# Mutating a minibinder against a predicted peroxiredoxin

The target is a predicted peroxiredoxin.

Target sequence: MTTHYDYVGTIFENETNPNKPTVAFTLANKVLEKGYSATILLMVDAVSLAIPGKVDNIDIGTPFGGLKALQEAFIEKGGKILVCKACMVHNKITPEQIDSRFDIIDGGEVIDLIMNAKGSLQIS

Starting binder: MSDDSSDEAADTEAFLDILADAILDGRASQAQVQRLFELFIDYLDNGGSPDGYDEFMRALREIESS

Predicted starting complex, target first:
């Protein structure tokens, strides 16, 4: 039912490379502003960004906003943040530890999302 | 009014806007989109050097003129 988004941005890196998640959410916000649907998919090390507080102090400076603000704006505009189940298990992150607004998906759902999108970008 | 420093911020905003359009319209291939994104990230990783900025702007113009 909610398995189609026009844009899928997949993030693989966490706060140790803050430029990538920051630019990824900035681009995803622009997709929403253009009237398209968008999702951000957190995979591998990026699943740690789903833990509340992790993004609060990530700010790479002007002209970009802080990552927390970008993430909040994305959600407010109707964007969806998804977290890879297998990657959570690998990193020993439980569903109780992630932001309740994020949804957990499996590999089959990841493939379906990417195959049905108008465009996607892998931010690694 | 508009000065050199504000031109870089405006160019960054325009770049991401054009990239989003290219992704959604299919004007650029997946490889072109991915390459351009990586050039922009490299520019940011290197502290915004003038040479890095010129390189990503050149790549952006190649997409616009293709």
């Amino acid at each position: 039912m909610t398995t189609h988004y026009d844009y899928v941005g997949t993030i693989f890196e966490n706060e140790t490379n803050p430029n990538k998640p920051t630019v990824a959410f900035t681009l995803a916000n622009k997709v929403l502003e253009k009237g398209y649907s968008a999702t951000i998919l957190l995979m591998v090390d990026a699943v740690s960004l789903a833990i509340p507080g992790k993004v609060d102090n990530i700010d790479i400076g002007t002209p970009f906003g802080g990552l927390k603000a970008l993430q909040e704006a994305f959600i407010e505009k109707g964007g969806k943040i998804l977290v890879c189940k297998a990657c959570m298990v690998h990193n020993k992150i439980t569903p109780e530890q992630i932001d309740s607004r994020f949804d957990i998906i499996d590999g089959g759902e990841v493939i379906d999302l990417i195959m049905n999108a108008k465009g996607s970008l892998q931010i690694s | 009014m508009s000065d050199d420093s504000s031109d870089e911020a405006a160019d960054t905003e325009a770049f991401l806007d054009i990239l989003a359009d290219a992704i959604l319209d299919g004007r650029a291939s997946q490889a072109q989109v991915q390459r351009l994104f990586e050039l922009f990230i490299d520019y940011l990783d290197n502290g915004g050097s003038p040479d890095g900025y010129d390189e990503f702007m050149r790549a952006l113009r190649e997409i616009e003129s293709s």

All structures and outcomes here are computed predictions, with no binding measured.

## Design 1: E13F+L24Q

Status of E13F+L24Q: predicted affinity falls far below that of the starting binder, which remains the current lead. Both positions lie in binder helix 1, where E13 forms a salt bridge with target K30, and L24 rests against target V31 and Y36. The variant cannot be placed reliably on the target. Losing either the charge pair or the hydrophobic contact could be responsible.

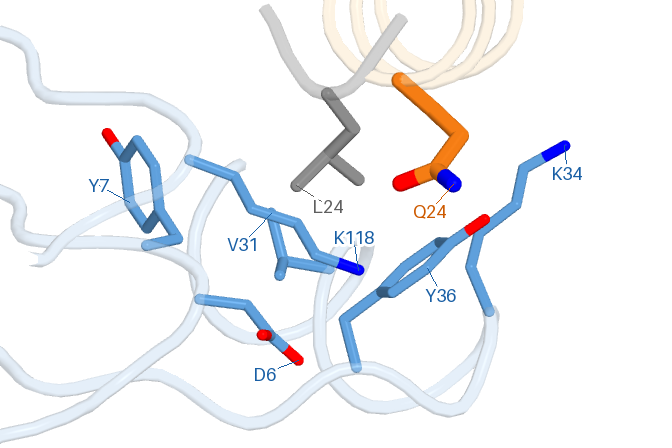
L24Q, with the old side chain in gray, the new one in orange, and target D6, Y7, V31, K34, Y36 and K118 in blue. Throughout, dashed lines are the polar contacts of just the one model drawn; only those that persist from model to model count as bonds in the text.

## Design 2: I41F

I41F versus the current lead in predicted binding: advantage to the variant. In binder helix 2, I41 touches target K20 and V23, whereas F41 reaches target N19, V23, I60 and F64. The larger aromatic side chain probably fills this mostly hydrophobic patch better, though hydrogen bonds elsewhere also shift. I41F is carried forward.

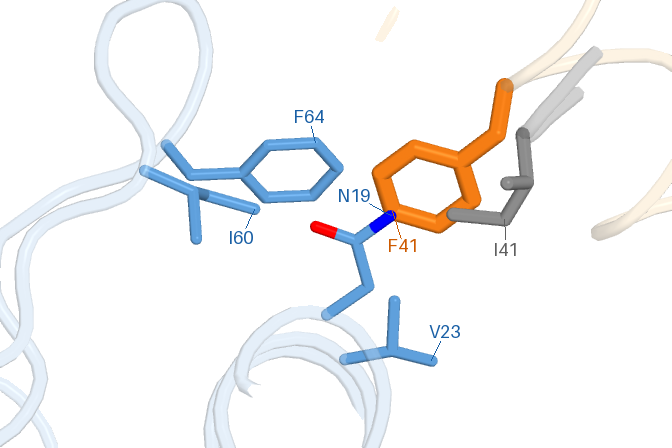
I41F near target N19, V23, I60 and F64, with the old binder overlaid on the new pose.

## Design 3: I23V

The binder with I23V is predicted to be a comparable hit to the current lead. In helix 1, the smaller valine keeps isoleucine's contacts with target Y7 and G119 and adds target L121, while binder L16 loses target K30. Either branched side chain seems to fit. The mutation is not adopted here.

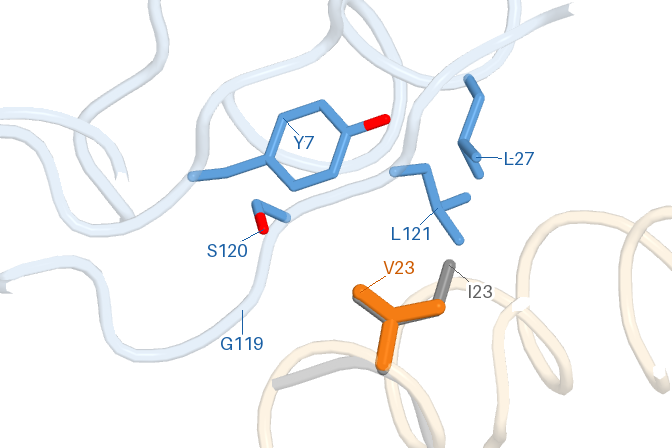
I23V beside target Y7, L27, G119, S120 and L121.

## Design 4: E13K+V33A

Status of E13K+V33A: predicted affinity is greatly diminished, and the current lead stands. The charge reversal removes a repulsion with target E33, but also replaces the salt bridge to target K30 with a glancing contact between two lysines. In binder helix 2, A33 scarcely reaches target L121, against which valine packed. Either loss could matter.

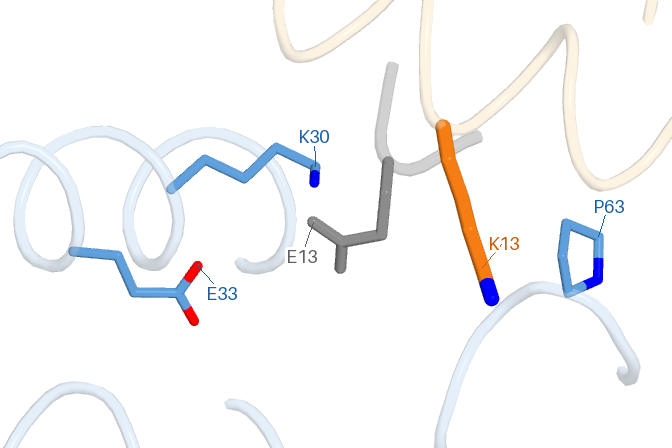
E13K with target K30, E33 and P63.

## Design 5: A20V+F41L

A20V+F41L versus the current lead in modelled binding: advantage to the lead. In binder helix 1, A20 touches only target K34, and valine adds target K30 and V31. Binder L41 retreats to target K20 and V23, the footprint of the original isoleucine. Losing the ring is a plausible cost, but this pair does not separate the two mutations.

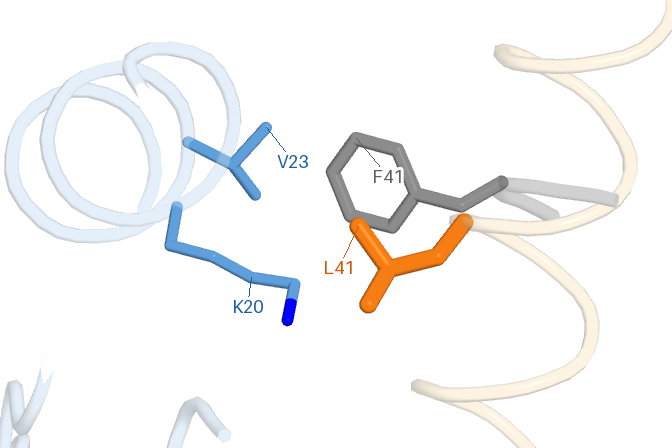
F41L near target K20 and V23, with the old binder overlaid on the new pose.

## Design 6: I23M

The binder with I23M is a weaker predicted hit than the current lead. Methionine retains target Y7 and G119 and adds target L121, just as valine does, so these contacts do not explain the difference. A long, flexible chain may fit less well here: binder L24 loses target D6, and hydrogen bonds to the target backbone rearrange.

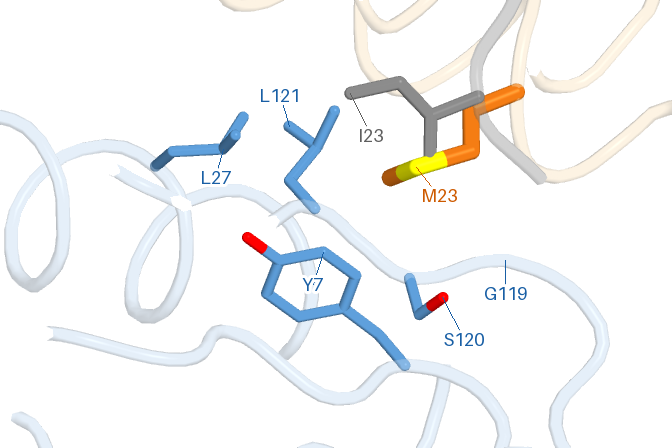
I23M beside target Y7, L27, G119, S120 and L121.

## Design 7: E8F+L16M

Status of E8F+L16M: predicted affinity improves over the current lead. In binder helix 1, E8 only grazes target T62 and P63, whereas F8 packs against that proline, a common partner for aromatic rings. Binder M16 keeps leucine's contacts with target T26, L27 and K30. Elsewhere, binder T12 gains target F64, and binder F37 gains target L121. Neither mutation can be credited alone, and both are carried forward.

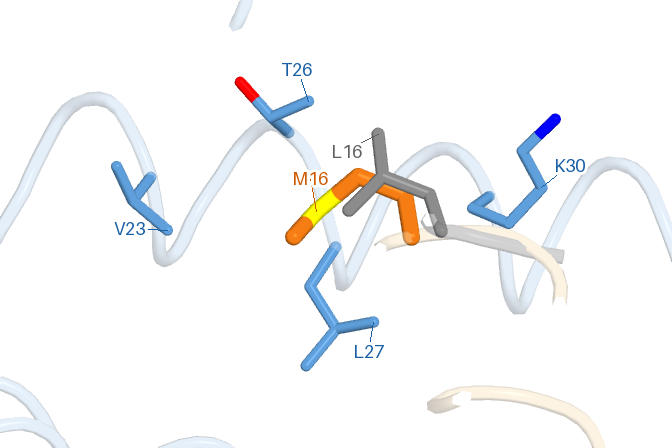
L16M with target V23, T26, L27 and K30.

## Design 8: T12S+F41W

T12S+F41W versus the current lead in computed binding: advantage to the lead. In binder helix 1, T12 touches target P63 and F64, while serine, a methyl group smaller, keeps only P63. The lead's F41 now sits against target N19, K20, V23 and I123; tryptophan trades K20 and I123 for I60 and F64. The lost methyl or the bulkier ring may be the cost.

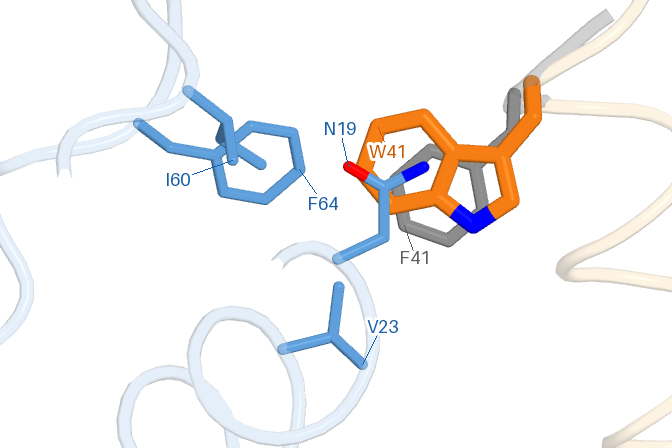
F41W near target N19, V23, I60 and F64, with the old binder overlaid on the new pose.

## Design 9: A20V

The binder with A20V is expected to be a weaker hit than the current lead. Valine adds target K30 and V31 to alanine's contact with target K34, but binder M16 loses target K30 and binder L24 loses target D6. Valine may crowd its neighbors, and it favors helices less than alanine does. Touching more residues need not mean fitting better.

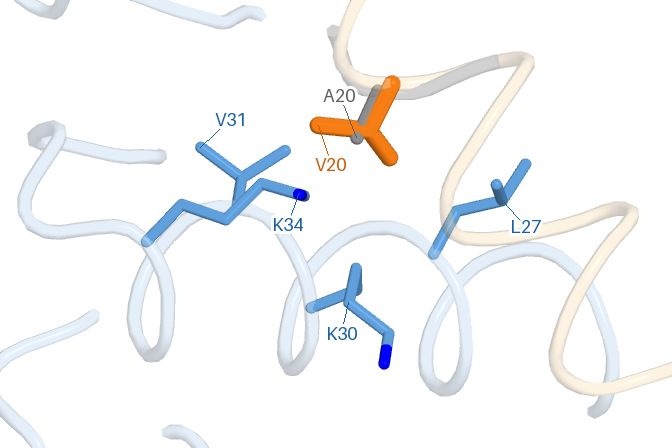
A20V facing target L27, K30, V31 and K34.

## Design 10: S2R+A20V

Status of S2R+A20V: predicted affinity is diminished versus the current lead. Binder position 2, in a loop, makes no lasting target contact as serine or arginine. Binder V20 again spreads onto target K30 and V31, while binder L24 loses target D6 and V31, and binder T12 loses target F64. This is consistent with valine disturbing the packing of helix 1.

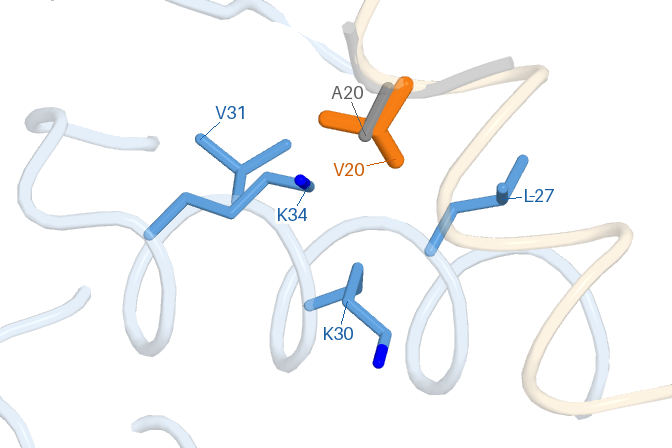
A20V with target L27, K30, V31 and K34.

## Design 11: I23V+Q30H

I23V+Q30H versus the current lead in predicted binding: advantage to the variant. Binder V23 keeps target Y7 and G119 and adds target L121. In binder helix 2, Q30 only brushes target Q122, and H30 has no stable partner. Binder L19 gains target L121, and binder F40 gains target V23, suggesting closer hydrophobic packing. I23V alone ties in design 3, so the gain may depend on histidine, the combination or the changed background. Both mutations are carried forward.

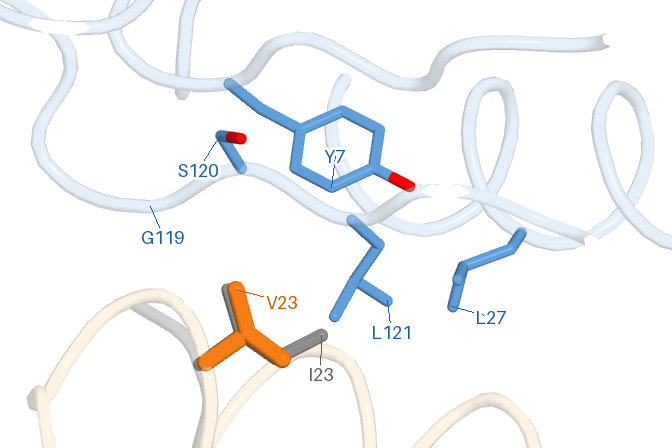
I23V among target Y7, L27, G119, S120 and L121.

## Design 12: S6A+A22L

The binder with S6A+A22L is a weaker predicted hit than the current lead. Neither helix 1 position holds a target contact before or after, so the effect is presumably indirect. Binder L19 loses target L27 and L121, and the salt bridge from binder D17 moves from target K34 to K30, which suggests a shifted helix.

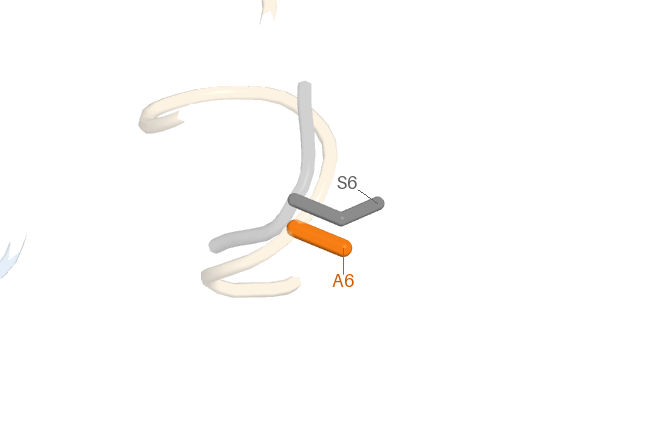
S6A, with no target residue near enough to draw.

## Design 13: F41L

Status of F41L: computed affinity drops below that of the current lead. Leucine keeps target K20 and V23 but gives up target N19 and I123, and binder L19 loses target L27 and L121. This isolates one mutation from design 5 and supports the inference that a smaller aliphatic side chain cannot span the patch as phenylalanine does.

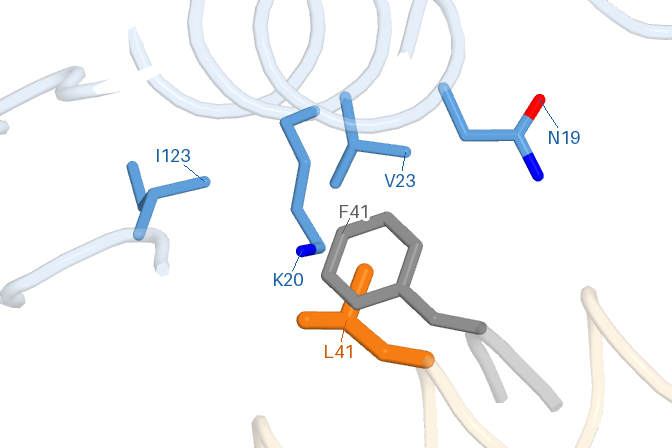
F41L with target N19, K20, V23 and I123.

## Design 14: F15M+A20V

F15M+A20V versus the current lead in predicted binding: roughly a tie, so the lead stays. Binder position 15, in helix 1, has no persistent target contact in either form. Binder V20 adds target K30 and V31, while binder L24 loses target D6 and V31. The contacts do not explain why valine is tolerated here, unlike in design 9.

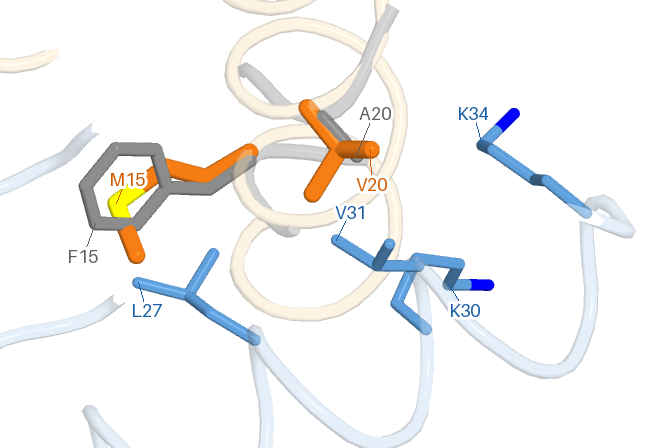
A20V and F15M with target L27, K30, V31 and K34.

## Design 15: A22L+D42K

The binder with A22L+D42K is modelled as a weaker hit than the current lead. Neither binder position 22 nor position 42, in helix 2, engages the target steadily before or after. As in design 12, binder L19 loses target L27 and L121, and binder D17 switches from target K34 to K30. The shared A22L is a suspect, but is not tested alone.

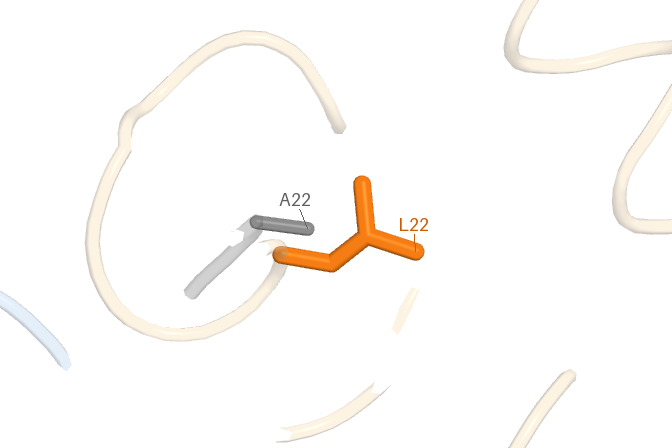
A22L, with no target residue close enough to show.

## Design 16: A20Y+F41Y

Status of A20Y+F41Y: predicted affinity is far below that of the current lead. No dependable binding pose emerges, so the new contacts are unknown. Tyrosine may be too large for alanine's place beside target K34, or its hydroxyl may be unwelcome where phenylalanine meets target V23 and I123.

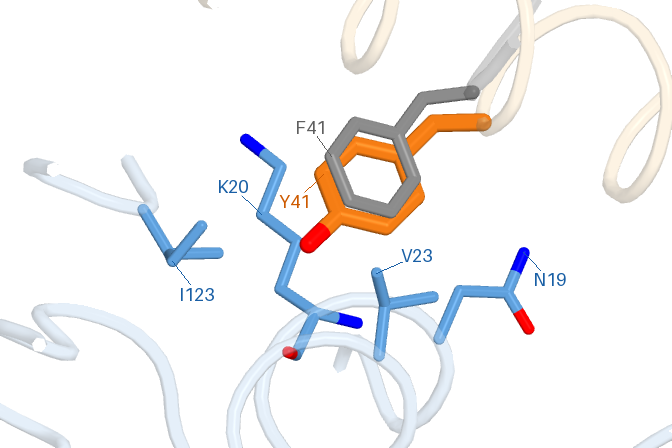
F41Y with target N19, K20, V23 and I123.

## Design 17: L19I

L19I versus the current lead in modelled binding: advantage to the lead. In binder helix 1, L19 bridges target L27 and L121, whereas isoleucine reaches only L27. Binder F40 also loses target V23. Leucine and isoleucine are isomers, so the likely cause is shape, with isoleucine branching closer to the backbone.

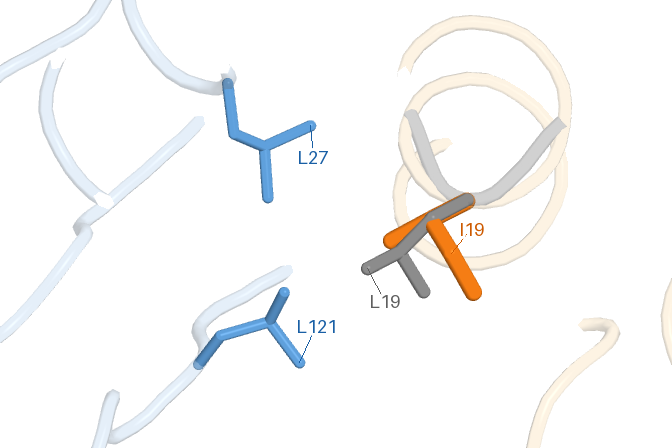
L19I beside target L27 and L121.

## Design 18: T12S+A20V

The binder with T12S+A20V is predicted to be a comparable hit to the current lead, and is not adopted. Binder S12 only skims target P63 and F64, where threonine packed, while binder V20 again adds target K30 and V31. Gains elsewhere, such as binder F37 on target L27, may offset the losses, but the contacts do not settle this.

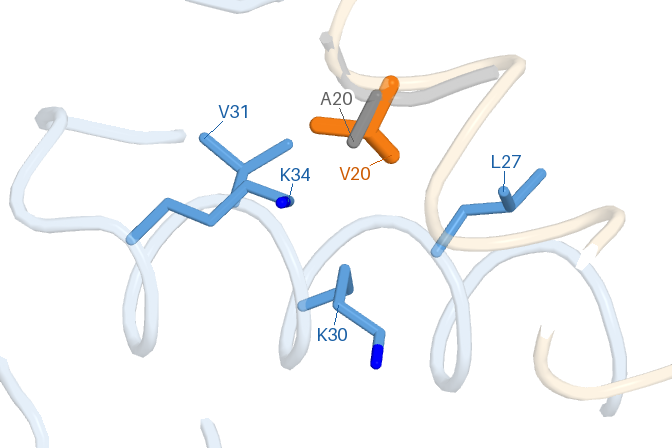
A20V near target L27, K30, V31 and K34.

## The final design

The best design overall is design 11, which carries E8F+L16M+I23V+Q30H+F41 in place of I41. It is predicted to bind far better than the starting binder, with a confidently modelled interface.

Final sequence: MSDDSSDFAADTEAFMDILADAVLDGRASHAQVQRLFELFFDYLDNGGSPDGYDEFMRALREIESS

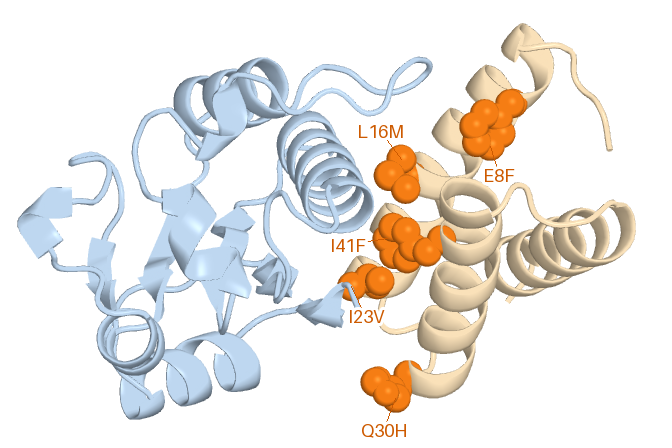
The final complex, with the target in pale blue, the binder in pale orange, and side chains that differ from the start as orange spheres.

## What this target wants from a binder

The predictions favor a closely fitted hydrophobic face with polar partners alongside. On binder helix 2, they prefer phenylalanine at 41, against target N19, K20, V23 and I123, over isoleucine or leucine. Binder V33 and F37 cover target L121, binder F40 and L44 cover target F64, and binder D45 hydrogen-bonds to target N19.

On binder helix 1, they favor leucine at 19 to bridge target L27 and L121, valine or isoleucine at 23, and a small residue at 20, where alanine is the safest choice. Binder F8 and T12 meet the target loop at P63, while binder M16 and L24 supply hydrophobic contacts with target L27 and V31, respectively. Acidic binder E13 pairs with target K30, and binder D17 and D21 with target K34.

The predictions argue against isoleucine at binder position 19 and methionine at 23, and valine at 20 at best ties. Paired mutations give less certain warnings against replacing binder E13, making 24 polar, shrinking 33, enlarging 22, or placing tyrosine at 20 or a larger aromatic at 41.